The target is a nuclear transport factor 2 family protein from an unclassified Novosphingobium.

Target sequence: MQDAYEIQQVINTYSQAASIGDWDRAVGTYLPDGVWAIPHLGMTLDGAEAIRAALVQFMDTMDYVLQLNTPALVTVTGDTARATSSIRESGKTKGKLQAFEYLGMYEDELVRTAQGWRFSERVFRGIGTSHFPMESGEAH

Starting nanobody (VHH), numbered sequentially along the chain: QVQLQESGGGLVQPGGSLRLSCAASGSIDSIFGRGWYRQPPGKQREWVATILRDGSTNYADSVKGRFAISRDNAKNTVYLQMNDLKPEDTAVYYCNAFPGRDESWGQGTQVTVSS

This is the structural model for those sequences.
């Protein structure tokens, strides 16, 4: 379906943009009043500016990160959609010879707009984290 | 690395009050949020309250209206004012700081609510 493909592209855009610090593009996947929630941290970030601030701060704990997402399970109902996908984040902790791996699930709600599909809400459900010693690591 | 130290726990009767403190030191400039969690006897750790850099707060339903999180930025300290305490509030209370993806935990402070 064309809608499911477009929604997957929104998810891919977020993950790639966040990985390279393109905050405008990452936040642009949300509605201006979109919500990013991380329940196990007690965080509900209302609106694009709050989401941007949080992204900058989270990524500032890392020398680098890559977010890998799975194909999403998508259900479209008219001009709204729900999507679920798994995400794996891997990278290097800032200032340490330490790699990390964070595993989670996104539960997404989206709305069709004149400019395409946009997140009305993303809920990150953390599954697990791991840290590993490194002999070396360098951001490029 | 952020170091956290909880204090202020103790024994109190039902209906009483306590104020917990969580002092932060170290690499505090990157802290976006501070939170309180608790681990009741024989249960998993559960979220209690969060305060973000912009001052916004959020609370678990079980404590809303009774607990208040606040901070003193000059002292790099967050507080949890716990009022109208109930036996089910008995737990070890932990604070954290994030981002850092679950690394910035304190040692915990025991709160016991018992008659």
């Amino acid at each position: 379906m064309q809608d499911a493909y477009e929604i997957q592209q929104v998810i891919n855009t977020y993950s790639q943009a966040a990985s390279i610090g393109d905050w405008d593009r990452a936040v642009g996947t949300y509605l201006p009043d979109g919500v990013w929630a991380i329940p196990h941290l007690g965080m509900t970030l209302d609106g694009a500016e709050a989401i941007r601030a949080a992204l900058v701060q989270f990524m500032d704990t890392m020398d680098y990160v890559l977010q890998l997402n799975t194909p999403a399970l998508v259900t479209v109902t008219g001009d709204t959609a729900r999507a679920t996908s798994s995400i794996r984040e891997s990278g290097k902790t800032k200032g340490k010879l330490q790699a990390f791996e964070y595993l989670g699930m996104y539960e997404d709600e989206l709305v069709r707009t004149a400019q395409g599909w946009r997140f009305s809400e993303r809920v990150f459900r953390g599954i697990g984290t791991s840290h590993f010693p490194m002999e070396s690591g360098e951001a490029h | 690395q952020v170091q956290l130290q909880e204090s202020g726990g103790g024994l109190v009767q039902p209906g009483g009050s306590l104020r917990l403190s969580c002092a932060a030191s170290g690499s505090i400039d990157s802290i976006f949020g501070r939170g309180w969690y608790r681990q009741p006897p024989g249960k998993q750790r559960e979220w209690v309250a969060t305060i973000l850099r912009d001052g916004s707060t959020n609370y678990a339903d079980s404590v809303k209206g009774r607990f208040a999180i606040s901070r003193d930025n000059a002292k790099n300290t967050v507080y949890l004012q716990m009022n109208d305490l109930k036996p089910e509030d008995t737990a070890v209370y932990y604070c954290n700081a994030f981002p850092g993806r679950d690394e910035s935990w304190g040692q915990g402070t025991q709160v016991t609510v018992s008659s």

All structures and binding outcomes here are predictions from modelled complexes, not measurements.

## Round 1: I31K

Under the I31K variant, interaction with the target is predicted to be strongly disfavoured. The binder's I31, in CDR1, only grazes target Q57, yet with lysine the complex cannot be modelled reliably. So slight a contact does not explain the loss, and the starting design remains the running best.

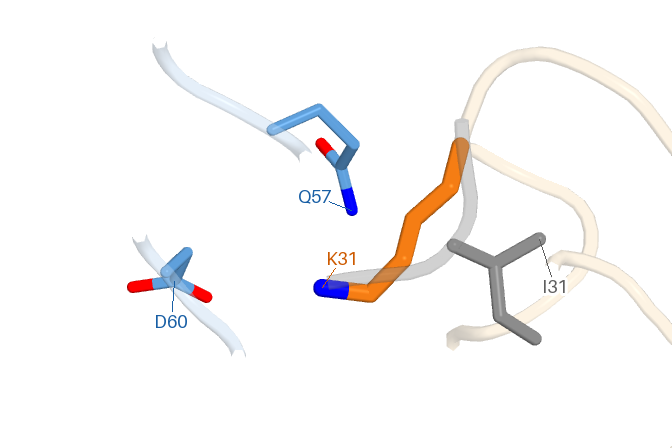
I31K near target Q57 and D60, with the old side chain in grey, the new one in orange and target residues in blue. Dashes in these pictures mark polar contacts in a single prediction; a bond that most other predictions lack is treated as absent in the text.

## Round 2: R53K+G100Y

Predicted binding affinity following R53K+G100Y turns out higher. In CDR2, lysine keeps the hydrogen bond that arginine makes to target Q57. In CDR3, G100 has no steady contact, whereas the new tyrosine brushes target Y102 and H131. The added aromatic surface may help, but neither substitution can be credited alone. Both are carried forward.

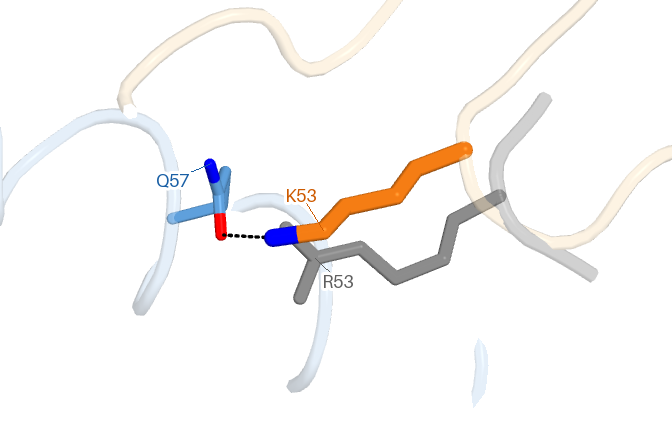
R53K beside target Q57.

## Round 3: F32L

As long as F32L is included, the binder is expected to underperform the running best. F32, in CDR1, rests against target M43 on a strand and A54, Q57 and F58 on a helix. Leucine reaches the same residues, but probably fills the space between them less fully than a broad aromatic ring. F32 is retained.

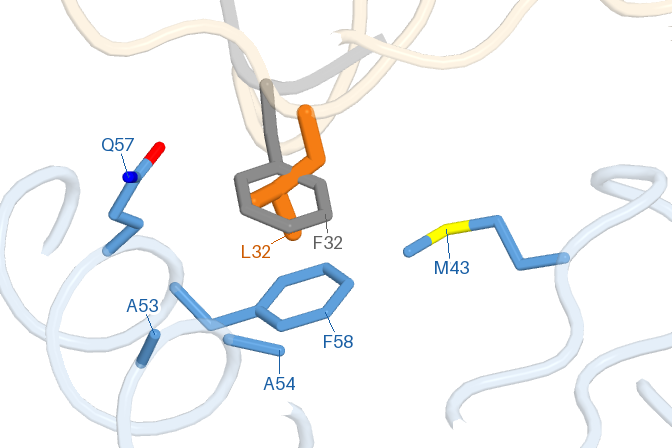
F32L among target M43, A53, A54, Q57 and F58.

## Round 4: P99E

Under the P99E variant, the modelled interaction is favoured. P99, in CDR3, sits against target F58 and T61, which glutamate only skims. The neighbouring binder residue Y100, however, now settles against target F58, M59 and M62. Removing proline's backbone constraint plausibly lets the loop seat its tyrosine better. E99 joins the running best.

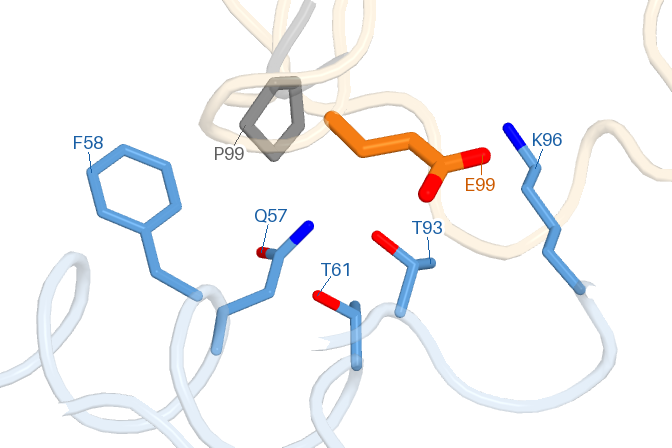
P99E with target Q57, F58, T61, T93 and K96.

## Round 5: L52P+D102S

Computed affinity following L52P+D102S is lower. At CDR2 position 52, proline preserves leucine's contact with target M43. In CDR3, D102 hydrogen-bonds to target T93 and H131 and forms a salt bridge with K96, while the uncharged serine keeps only a light touch on H131.

Binder Y100 also trades target M59 and M62 for I38 and Y102 and loses a hydrogen bond to E89, while binder R101 picks up target M62. Lost polar contacts or proline's effect on the backbone could be responsible, and neither substitution is kept.

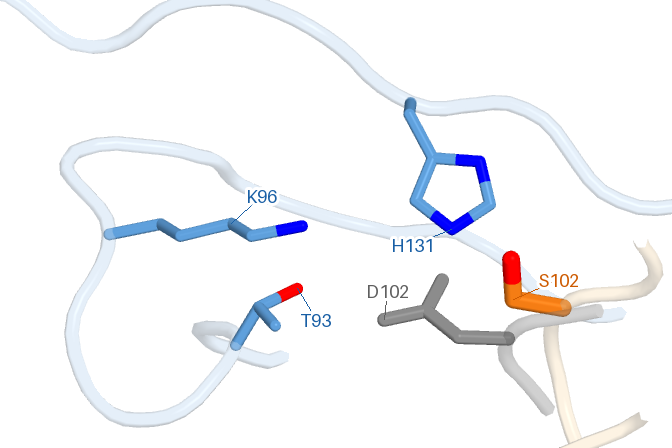
D102S with target T93, K96 and H131.

## Round 6: F98I+Y100W

With F98I+Y100W included, the binder is predicted to fall far behind the running best. In CDR3, isoleucine still meets target L41, as F98 does. Tryptophan keeps tyrosine's contacts with target F58 and M62 and a hydrogen bond to E89, exchanging M59 for W36.

Binder R101 leaves target F100 and forms hydrogen bonds with target Y102 and Y106, while binder D102 loses its links to target T93 and K96. The changed side-chain shapes may fit the loop less well to the surface, but their effects cannot be separated. Both are discarded.

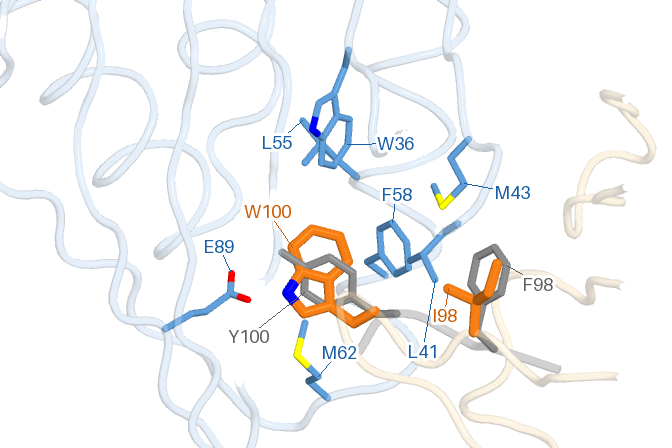
F98I+Y100W among target W36, L41, M43, L55, F58, M62 and E89.

## Round 7: L52I

Under the L52I variant, the predicted interaction is essentially unaffected. Leucine lies against target M43, and isoleucine makes lighter contact with M43 and L45. This edge of the interface appears to tolerate a hydrophobic residue of the same size with different branching. The running best keeps L52.

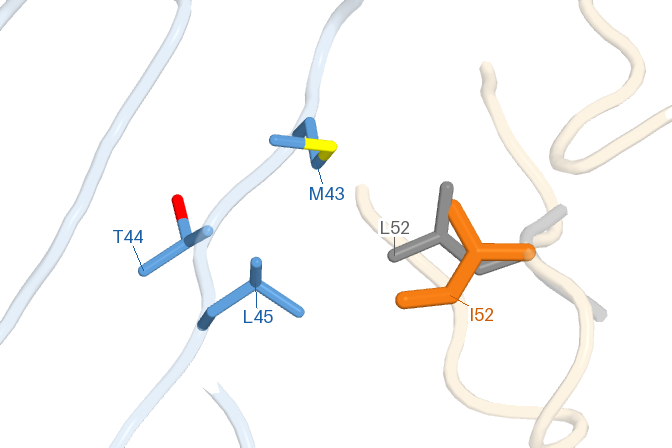
L52I beside target M43, T44 and L45.

## Round 8: F32N+T50D

Predicted affinity following F32N+T50D turns out much lower, and no dependable binding arrangement emerges. In the running best, F32 covers target M43, L45, A54, Q57 and F58, while T50 in CDR2 hydrogen-bonds to the backbone of target L41 and lies against G42. Asparagine would put a polar group on a largely hydrophobic patch, and aspartate a charge close to the target backbone. Either could be costly, and neither is adopted.

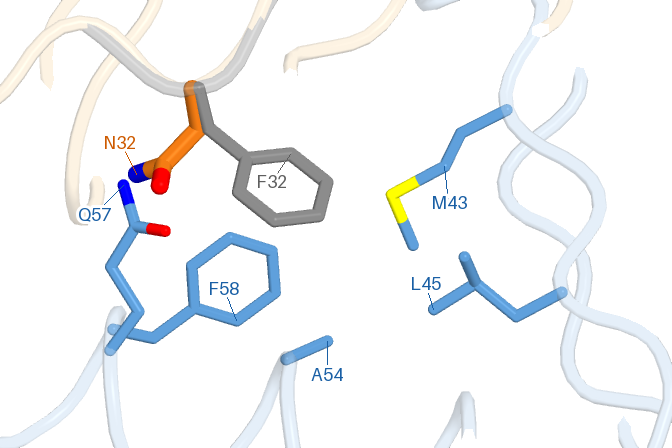
F32N with target M43, L45, A54, Q57 and F58, the variant laid onto the earlier design's pose.

## Round 9: E99P+Y100G

As long as E99P+Y100G is included, the binder is expected to trail the running best. Both positions return to their starting residues. Proline regains firm contact with target F58 and T61, but glycine gives up tyrosine's packing with F58, M59 and M62 and its hydrogen bond to E89, merely grazing target Y102.

Binder R101 also loses target F124, and binder D102 its hydrogen bonds to target T93 and H131. Proline's packing apparently cannot offset these losses, so E99 and Y100 stay.

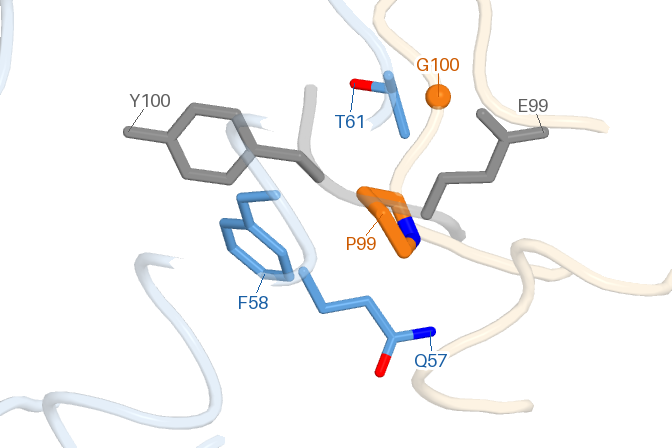
E99P+Y100G with target Q57, F58 and T61, the old binder laid onto the new pose.

## Round 10: F32S

Under the F32S variant, the computed interaction is heavily disfavoured. Serine hydrogen-bonds to target Q57 and still meets F58, but no longer reaches M43, L45 or A54. Some CDR3 contacts also disappear, including that of binder Y100 with target M59. New hydrogen bonds seem a poor substitute for covering this hydrophobic patch, and F32 remains.

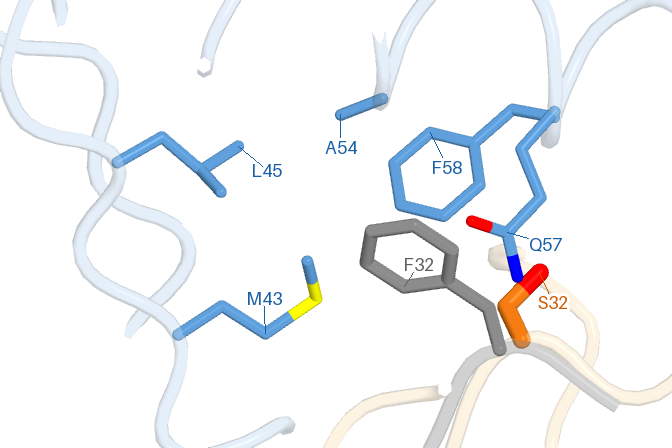
F32S among target M43, L45, A54, Q57 and F58.

## Round 11: F32P

Modelled affinity following F32P is much lower. Proline contacts only the target helix, at Q57, F58 and T61, abandoning M43, L45 and A54. Framework residues Y37 and W47 gain packing with target H40 and L41, respectively, but binder T50 loses target G42 and binder E103 loses target L41. As with leucine and serine, the likely problem is a side chain too small to replace the phenyl ring. The substitution is dropped.

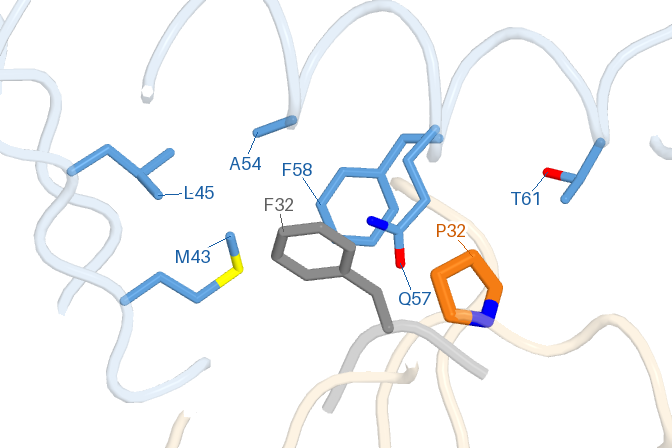
F32P among target M43, L45, A54, Q57, F58 and T61.

## Round 12: L52F

With L52F included, the binder is predicted to perform far below the running best. Phenylalanine keeps leucine's contact with target M43 and adds G42, but binder T50 loses its packing with that glycine, and binder E103 loses target L41. Given that isoleucine is tolerated, the larger ring probably crowds the fit along this strand. L52 is retained.

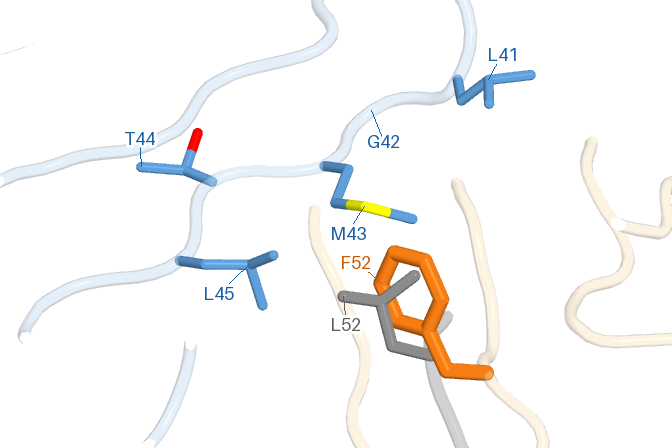
L52F alongside target L41, G42, M43, T44 and L45.

## Round 13: R101V

Under the R101V variant, interaction with the target is predicted to be favoured. R101, in CDR3, forms a salt bridge with target E89 and lies against target F100, Y102 and F124. Valine gives up the salt bridge and F124, keeps the other aromatic contacts and adds T129.

Binder Y100 loses target M59 but gains target W36, I38 and Y102, while binder D102 loses its bonds to target T93 and K96. A compact hydrophobic residue may suit this aromatic surface and leave the tyrosine room to seat more deeply, outweighing the lost polar contacts. V101 is carried forward.

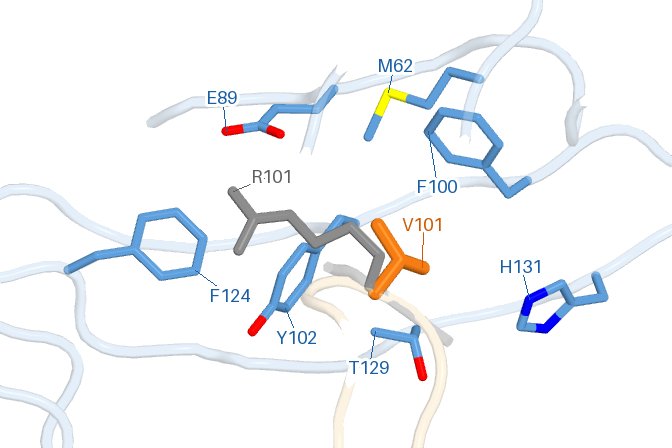
R101V with target M62, E89, F100, Y102, F124, T129 and H131.

## Round 14: F98R

Predicted affinity following F98R turns out far lower. F98 lies against target L41 and M43, whereas arginine keeps only L41. Binder Y100 loses target W36 and I38, and binder K53 loses its hydrogen bond to target Q57, although binder D102 recovers the salt bridge with target K96. A flexible, charged side chain probably fits this hydrophobic site poorly and unsettles nearby contacts. F98 stays.

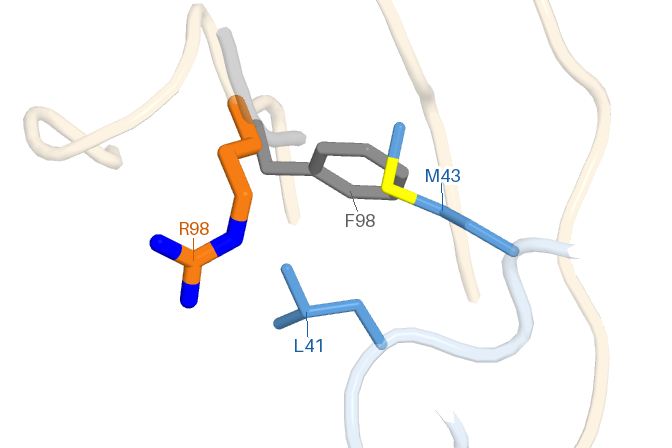
F98R beside target L41 and M43.

## Round 15: F98M

As long as F98M is included, the binder is expected to lag far behind the running best. Methionine replaces the ring that meets target L41 and M43, and the modelled binder finds no reliable placement. Since methionine is also hydrophobic, the site may depend on phenylalanine's flat, rigid shape. The substitution is not kept.

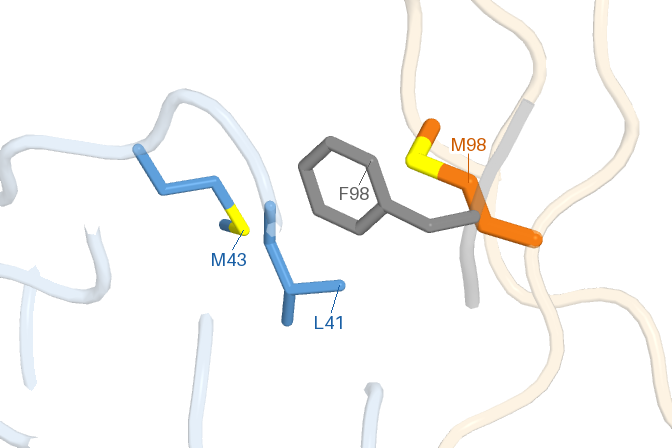
F98M beside target L41 and M43.

## The resulting design

The overall best comes from round 13 and carries R53K+P99E+G100Y+R101V. It is predicted to bind far better than the starting design, with a confidently modelled interface.

Final sequence: QVQLQESGGGLVQPGGSLRLSCAASGSIDSIFGRGWYRQPPGKQREWVATILKDGSTNYADSVKGRFAISRDNAKNTVYLQMNDLKPEDTAVYYCNAFEYVDESWGQGTQVTVSS

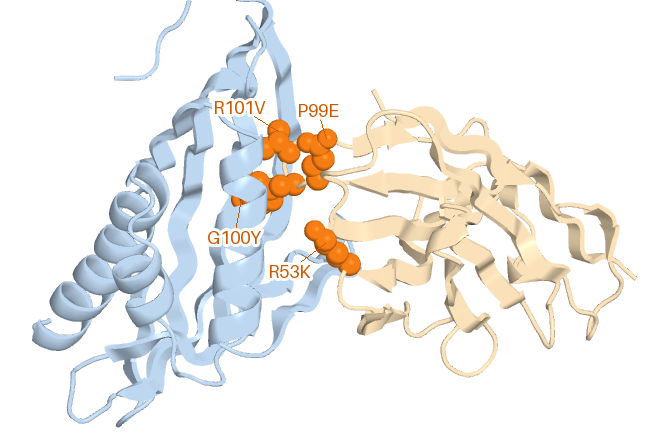
The whole final complex, with the target in pale blue, the binder in pale orange and side chains that differ from the start as orange spheres.

The predictions favour phenylalanine at binder position 32, spanning target M43, L45, A54, Q57 and F58, and at position 98, against target L41 and M43. Binder Y37 and T50 hydrogen-bond to the target backbone at H40 and L41, respectively, and binder S30 and K53 to target Q57. Position 52 suits leucine or isoleucine beside target M43.

In CDR3, the favoured arrangement is glutamate rather than proline at 99, tyrosine at 100 and a compact hydrophobic valine at 101. The tyrosine lies among target W36, I38, F58, M62 and Y102 and hydrogen-bonds to E89, while the valine meets target F100, Y102 and T129. Hydrophobic fit here appears to matter more than salt bridges to target E89 or K96.

The predictions argue against smaller or polar residues at binder position 32, arginine or methionine at 98, a bulky ring at 52 and lysine at 31.